# A nanobody against a bacterial DUF4031 domain-containing protein

Target sequence: MAVYVDRARHPFRGMMMCHMLADSLDELHAMALAIGMKREWFQPISTPHYDLDVELRAMAVERGAIEIDRKRTVQIIREWRKMKLRSADIPVRMI

Starting nanobody (VHH) sequence: QVQLQESGGGSVQPGGSLTLSCAASGYPLKGLIMGWFRQAPGKENEGVAAISRLGTTTTYADSVKGRFTISRDNAKDTVYLRMNSLKPEDTAIYYCASHRFSISLDEEPDYWGQGTQVTVSS

Co-folded model of the target and the binder:
């Protein structure tokens, strides 16, 4: 089981934002629920993720999310792209 | 679906105090940035105060700074607005509200409560 958070690097409406990624959608959604995010905040396009501000990021890390650098982030994105290429019919509810 | 319910409104004399409460249900409060808005008769809604998810950052309208205090208790899924030194211009319907990612008082909230009346008069 692995859920990841990258660096908080871009401002949005007065908050510094980062991305939360995971090895699977089940792990990603379970962490999001555990830290109080709503499922409707899910971003399914490109690499599945949630956008976190610094407080949500801290909650995720406290619950075991792994802080990652840019190199690790690129690796995770590439793994997701490989999975999407193998699964041409991704279920609508997963997007 | 998050549900927000305000309580604690009422009538007070100028200089008096009230504490408003906002109970959240249907979803954990800890994931929400919370705020208080108010609407006086014949006026548009204005943001009063906002508080970040963990309570580490707060924002207040200039008209209430030093008199009002926003706080939260995530274990009880409740947000508070303690109002001191109340003035007649504080008379309004007060709404608890929440945002996804903004602590700005100028951004439209995502969810609104039902409202509670605060009246300040002699």
């Amino acid at each position: 089981m692995a859920v990841y958070v990258d660096r908080a690097r871009h401002p949005f409406r007065g908050m510094m934002m980062c991305h939360m990624l995971a090895d699977s959608l089940d792990e990603l959604h379970a962490m999001a629920l555990a830290i109080g995010m709503k499922r409707e905040w899910f971003q399914p396009i490109s690499t599945p993720h949630y956008d976190l501000d610094v407080e949500l990021r801290a909650m995720a890390v406290e619950r075991g999310a792994i802080e990652i650098d840019r190199k690790r982030t690129v690796q995770i994105i590439r793994e997701w792209r490989k999975m999407k290429l193998r699964s041409a019919d991704i279920p609508v509810r997963m997007i | 679906q998050v549900q927000l319910q305000e309580s604690g409104g009422g009538s007070v004399q100028p200089g008096g105090s009230l504490t408003l409460s906002c109970a959240a249900s249907g979803y954990p409060l800890k994931g929400l940035i919370m705020g208080w808005f108010r609407q006086a008769p014949g006026k548009e809604n204005e943001g009063v105060a906002a508080i970040s998810r963990l309570g580490t950052t707060t924002t207040y309208a200039d008209s209430v700074k030093g008199r009002f205090t926003i706080s939260r208790d995530n274990a009880k899924d409740t947000v508070y607005l303690r109002m001191n030194s109340l003035k007649p211009e504080d008379t309004a319907i007060y709404y608890c509200a929440s945002h996804r990612f903004s602590i700005s008082l100028d951004e439209e909230p995502d969810y609104w409560g039902q409202g509670t009346q605060v009246t300040v008069s002699s």

Residues are numbered sequentially along each chain, without an antibody numbering scheme. All structures and binding effects described here came from computation, with nothing measured.

The site spanned helices, strands and loops of the target. The binder's CDR1 lay along target residues A34 to K38, and CDR2 met D53 and the helix bearing E55, L56 and M59. CDR3 reached the target's strand residues F12, M17 and D51, as well as R13, K38, E40 and W41. Each mutant was built on the baseline, meaning the best design up to that point, and compared with it.

## CDR3 at the target's strands

F101Y and E107D, placed together in the starting design, seemed highly favorable to predicted binding. Tyrosine kept the phenylalanine's packing against target F12, M17 and D51 and added a hydrogen bond to the D51 backbone, as its hydroxyl would allow. Binder residue 107 only grazed target R13 in either form, while binder R100 gained a salt bridge to target E40. The new hydrogen bond was a plausible contributor, but neither substitution was isolated. Both entered the baseline.

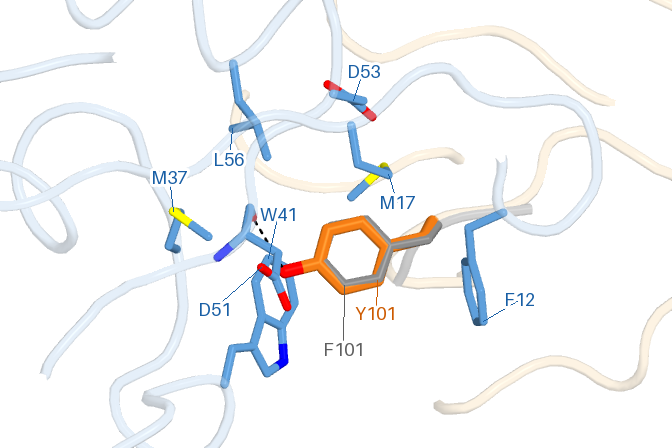
F101Y beside target F12, M17 and D51, with the old side chain gray, the new one orange and target residues blue. These views use one predicted model apiece and draw its polar contacts as dashes; the discussion ignores those that don't recur across predictions.

With Y101L, recognition of the target was predicted to deteriorate sharply. The tyrosine had rested on target F12, M17 and D51, whereas the leucine mutant could not be placed reliably on the target and was dropped. Leucine is hydrophobic too, but it probably lacked the reach and flat face of the ring.

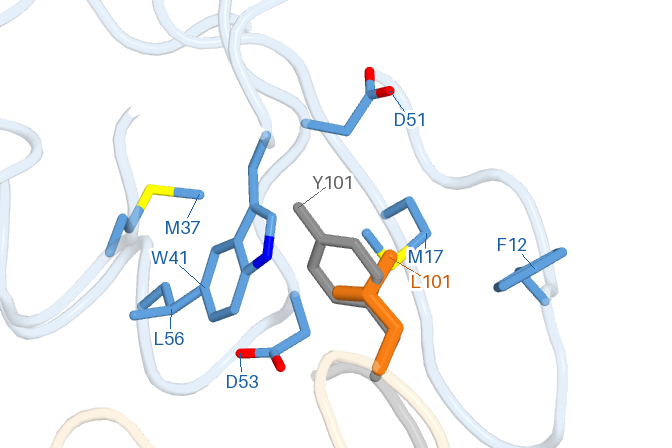
Y101L with target F12, M17 and D51.

## Around target D53 and E55

The pair S52H and L54Y appeared to hurt modelled binding badly and was not kept. Binder S52 had hydrogen-bonded to target E55, and L54 had packed on E55 and M59 while bonding to E55 through its backbone. No dependable pose remained. Two larger rings may have crowded this close approach to the helix, though either could have been responsible.

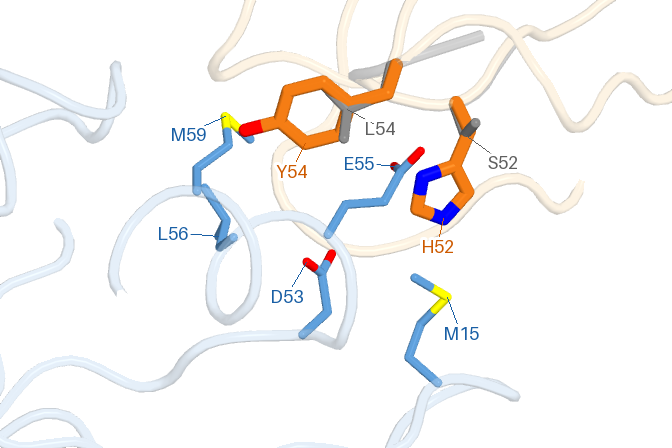
S52H and L54Y laid onto the baseline pose, near target E55 and M59.

Relative to the baseline, I33L made the nanobody a much poorer predicted binder. The isoleucine had only brushed target M15 and D53, so its contacts did not explain why the mutant's placement became uncertain. Moving the side-chain branch may have disturbed packing within the binder. I33 stayed.

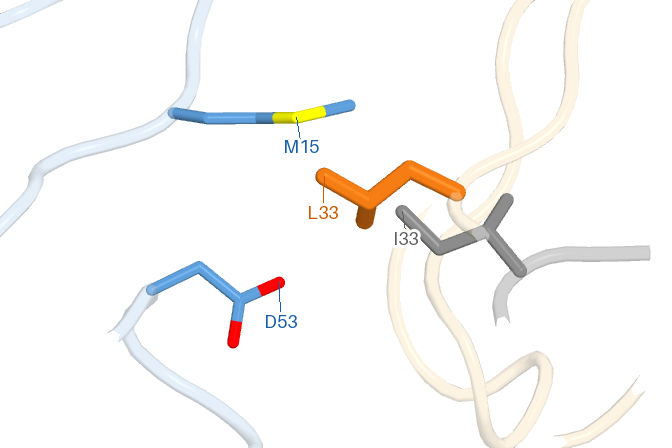
I33L with target M15 and D53.

Following S52V, the binder was expected to hold the target far less tightly. Valine cannot make the serine's hydrogen bond to target E55, and no convincing complex emerged. A small polar side chain therefore seemed better suited beside this carboxylate than a branched, nonpolar one. Serine was retained.

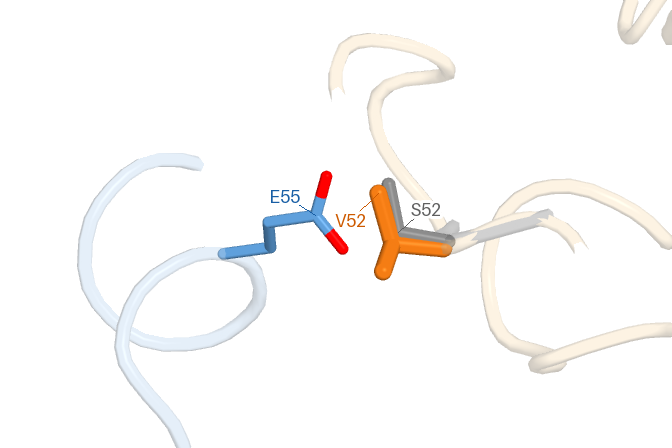
S52V laid onto the baseline pose, beside target E55.

## Across the three binding loops

R100I with Y101W seemed strongly unfavorable to computed binding. Binder R100 had formed a salt bridge with target E40 and packed on W41, while Y101 occupied the patch at F12, M17 and D51. The mutant had no well-defined pose and was set aside. Isoleucine removed the charge and tryptophan enlarged the ring, but their effects could not be separated.

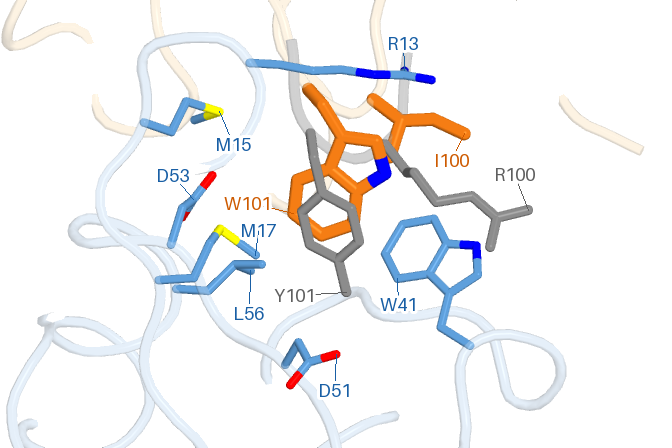
R100I and Y101W with target M17, W41 and D51.

When L54E and Y101F were made together, predicted recognition fell steeply. Neither the packing of binder L54 on target E55 and M59 nor the contacts of Y101 could be traced in a reliable complex. Phenylalanine gave up the hydroxyl but had fitted in the starting design, which cast some suspicion on placing a negative charge beside target E55. That remained an inference, and neither substitution was adopted.

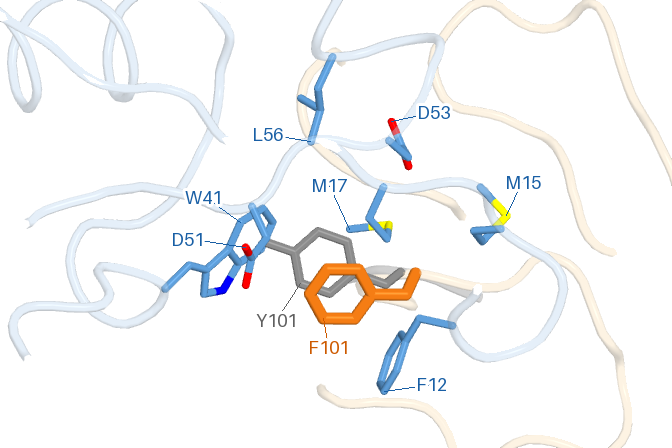
Y101F laid onto the baseline pose, near target F12, M17 and D51.

Y27K combined with S52R appeared to hurt predicted binding. Binder Y27 had packed along target G36, M37 and K38 and hydrogen-bonded to their backbone, but lysine made no lasting contact, perhaps because K38 shares its charge. Arginine at binder position 52 only skimmed target D53 and E55, losing the serine's hydrogen bond.

The rest of the interface shifted too. Binder P28 and L32 picked up contacts with target K38, and R53 gained a salt bridge to E55. However, the links from binder T56 to target E55, R100 to E40 and Y101 to F12 disappeared. The baseline stood.

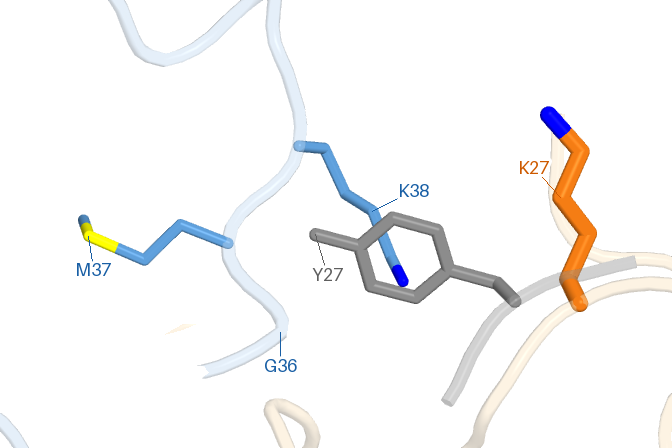
Y27K with target G36, M37 and K38.

Compared with the baseline, Y101I gave a far weaker binder in the model and was discarded. The tyrosine's fit against target F12, M17 and D51 gave way to an uncertain placement. Together with the leucine result, this suggested that the patch preferred an aromatic ring to a branched aliphatic side chain.

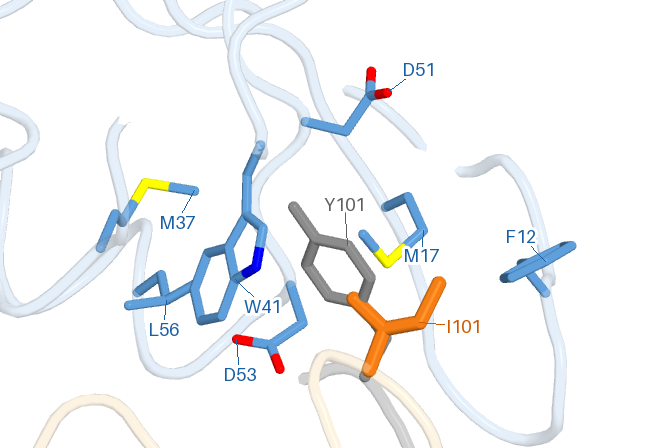
Y101I with target F12, M17 and D51.

After L54N, the binder was predicted to grip the target much less tightly, so leucine stayed. Asparagine could in principle keep the backbone hydrogen bond to target E55, but it offers little nonpolar surface to M59, and no trustworthy pose was found. With the aromatic and acidic replacements already tried in pairs, this pointed to a need for a medium-sized aliphatic side chain.

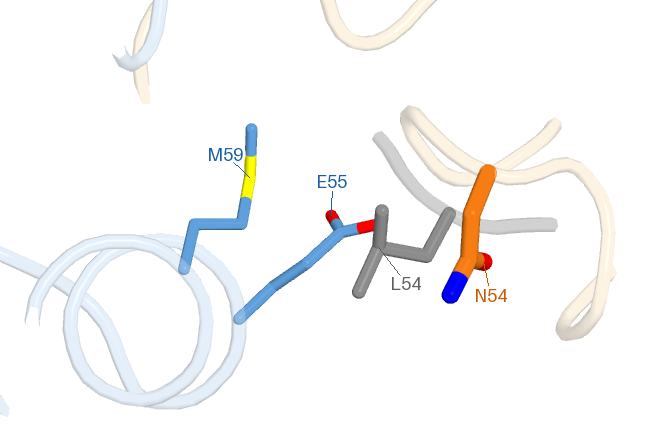
L54N with target E55 and M59.

Adding G31W and H99E seemed very unfavorable to modelled binding. Binder G31 had lain in light contact with target I35, G36 and W41, and H99 had hydrogen-bonded to target R13. Glutamate might have paired with that arginine, yet the mutant could not be positioned with confidence. Tryptophan may have been too large for the glycine's place, although the pairing left the cause open. Both were dropped.

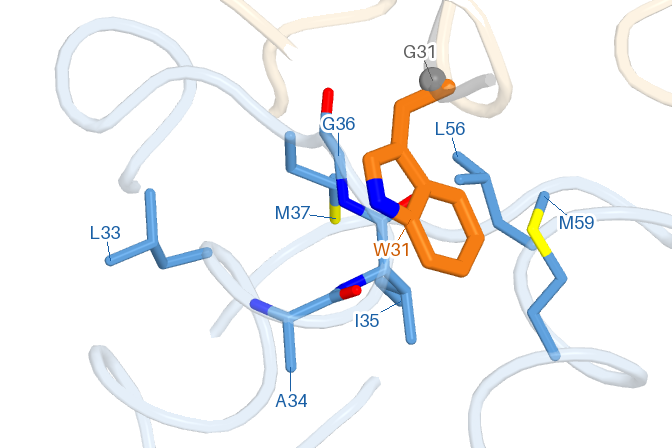
G31W laid onto the baseline pose, near target I35 and G36.

## The target helices and the loop at R13

With T56W, recognition of the target was predicted to improve. Threonine had offered a hydrogen bond to target E55. Tryptophan packed on V54, E55 and A58 and bonded to E55 through its backbone, suggesting that this exposed helix face had room for a broad ring. Binder G55 also gained a backbone hydrogen bond to target E55, while binder I33 and I103 settled against target M15 and G14, respectively. T56W joined the baseline.

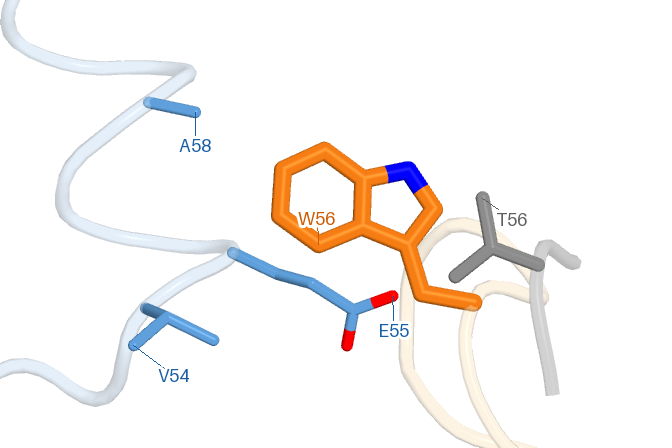
T56W with target V54, E55 and A58.

W56Q together with S102D appeared to damage computed binding severely. Binder W56 had covered target V54, E55 and A58, and S102 had sat against target R13, but the mutant lacked a credible pose. Losing the ring was a plausible cause, though the aspartate could also have contributed despite the positive charge nearby. W56 and S102 were kept.

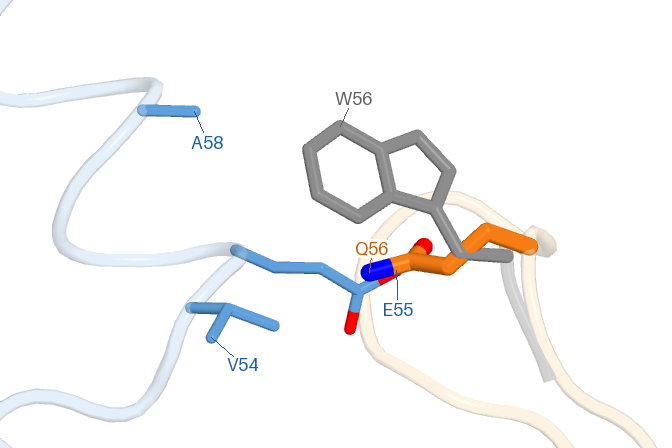
W56Q laid onto the baseline pose, near target V54, E55 and A58.

Against the baseline, G31L made the nanobody a far poorer predicted binder and was not carried forward. The glycine had only lightly touched target I35, G36 and W41, yet replacing it was enough to leave the complex unresolved. In keeping with the tryptophan mutant, there may have been no space for a large side chain, or the loop may have needed glycine's backbone freedom.

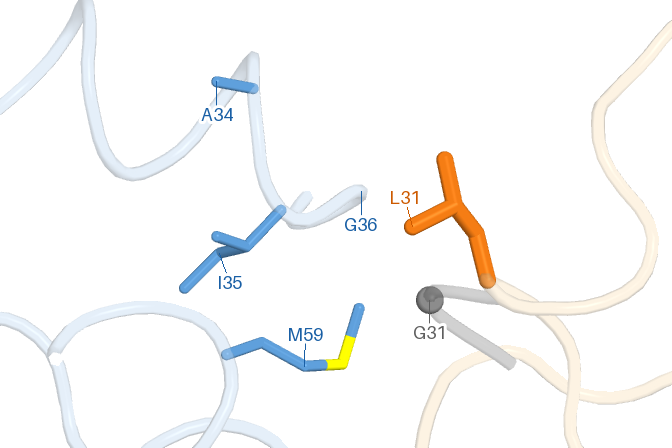
G31L with target A34, I35 and G36.

Following L54N and Y111L, the binder was expected to bind much more weakly. Binder L54 had packed on target E55 and M59, while Y111 had packed on target K38 and hydrogen-bonded to E40, a bond leucine's side chain cannot make. No reliable arrangement was found, and the mutant was dropped. Because L54N alone had already caused a large predicted loss, this said little about Y111L.

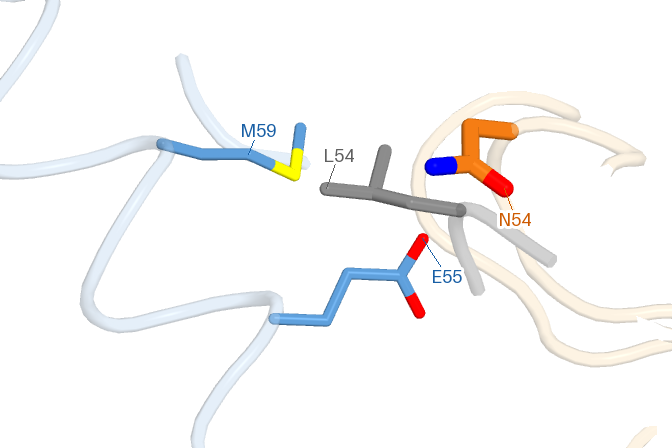
L54N beside target E55 and M59.

S102W, placed in the baseline, seemed markedly unfavorable to predicted binding. Serine had packed against target R13, and although tryptophan can stack on arginine, the mutant had no clear docking position. This result and the earlier aspartate pair were consistent with a preference for a small, neutral residue, so serine stayed.

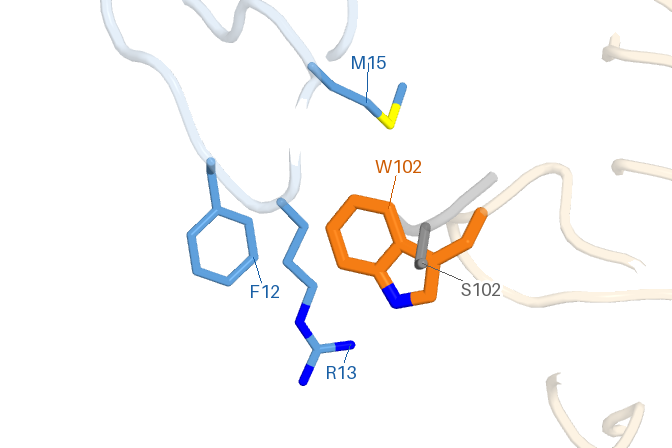
S102W with target F12, R13 and M15.

## Target K38 and the acidic patch

Once Y27T was made, predicted recognition of the target improved. In this baseline the tyrosine's contact had narrowed to packing on target K38, which threonine preserved. Binder V2 also came to pack on target K38, and P28 on G36. A smaller, uncharged side chain may have let these neighbors approach, unlike the long, positive lysine tried earlier in a pair. Y27T was carried forward.

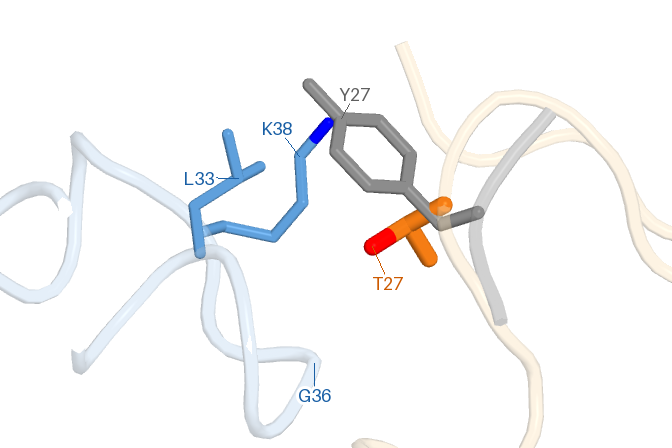
Y27T with target G36 and K38.

R53L with S102W appeared to hurt modelled binding greatly, and neither was kept. Binder R53 had made a salt bridge to target D53, bonded to E55 through its backbone and packed on D53, E55, L56 and M59. S102 had rested on target R13. The mutant gave no dependable complex. Leucine removed a well-matched charge, but S102W had already been harmful alone, so the cost of R53L remained unknown.

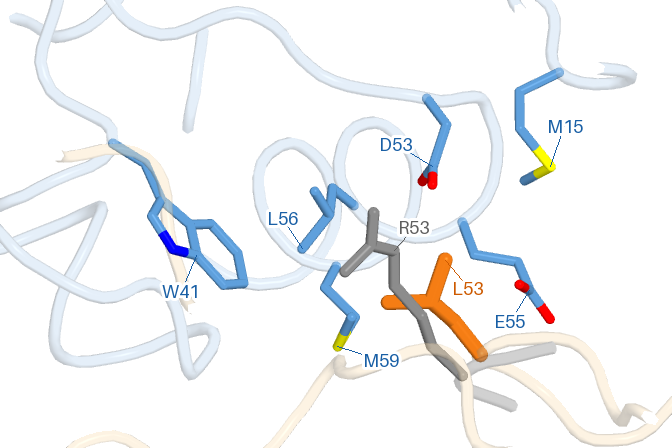
R53L laid onto the baseline pose, near target D53, E55, L56 and M59.

## The whole interface

The best design carried Y27T, T56W, F101Y and E107D. It was predicted to bind far better than the starting nanobody, although its modelled interface was only moderately certain.

Final sequence: QVQLQESGGGSVQPGGSLTLSCAASGTPLKGLIMGWFRQAPGKENEGVAAISRLGWTTTYADSVKGRFTISRDNAKDTVYLRMNSLKPEDTAIYYCASHRYSISLDDEPDYWGQGTQVTVSS

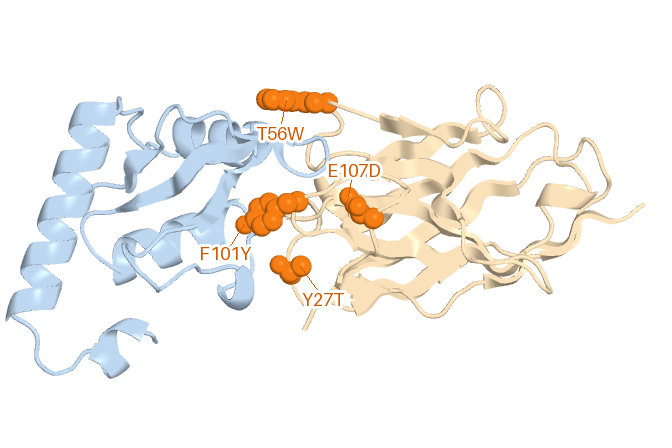
The final complex, with the target pale blue, the binder pale orange and side chains that differ from the start as orange spheres.

The predictions favored a CDR2 fitted closely around target E55, with backbone hydrogen bonds from binder residues 53 to 56. The preferred side chains were a small hydroxyl-bearing serine at 52, leucine at 54 against target M59, and tryptophan at 56 over target V54 and A58. Binder R53 complemented target D53, though its role was never tested alone.

In CDR3, the predictions favored an aromatic ring at 101 against target F12 and M17, with tyrosine also bonding to the D51 backbone, and a small residue at 102 beside target R13. Binder R100 and Y111 engaged target E40 and W41, but were likewise changed only in pairs. In CDR1, the models preferred threonine at 27 beside target K38, glycine at 31 and isoleucine at 33.

The clearest things to avoid were bulk at binder positions 31 and 102, branched aliphatic residues at 101, valine at 52, asparagine at 54 and leucine at 33. Light contact with the target did not mark a position as free to change.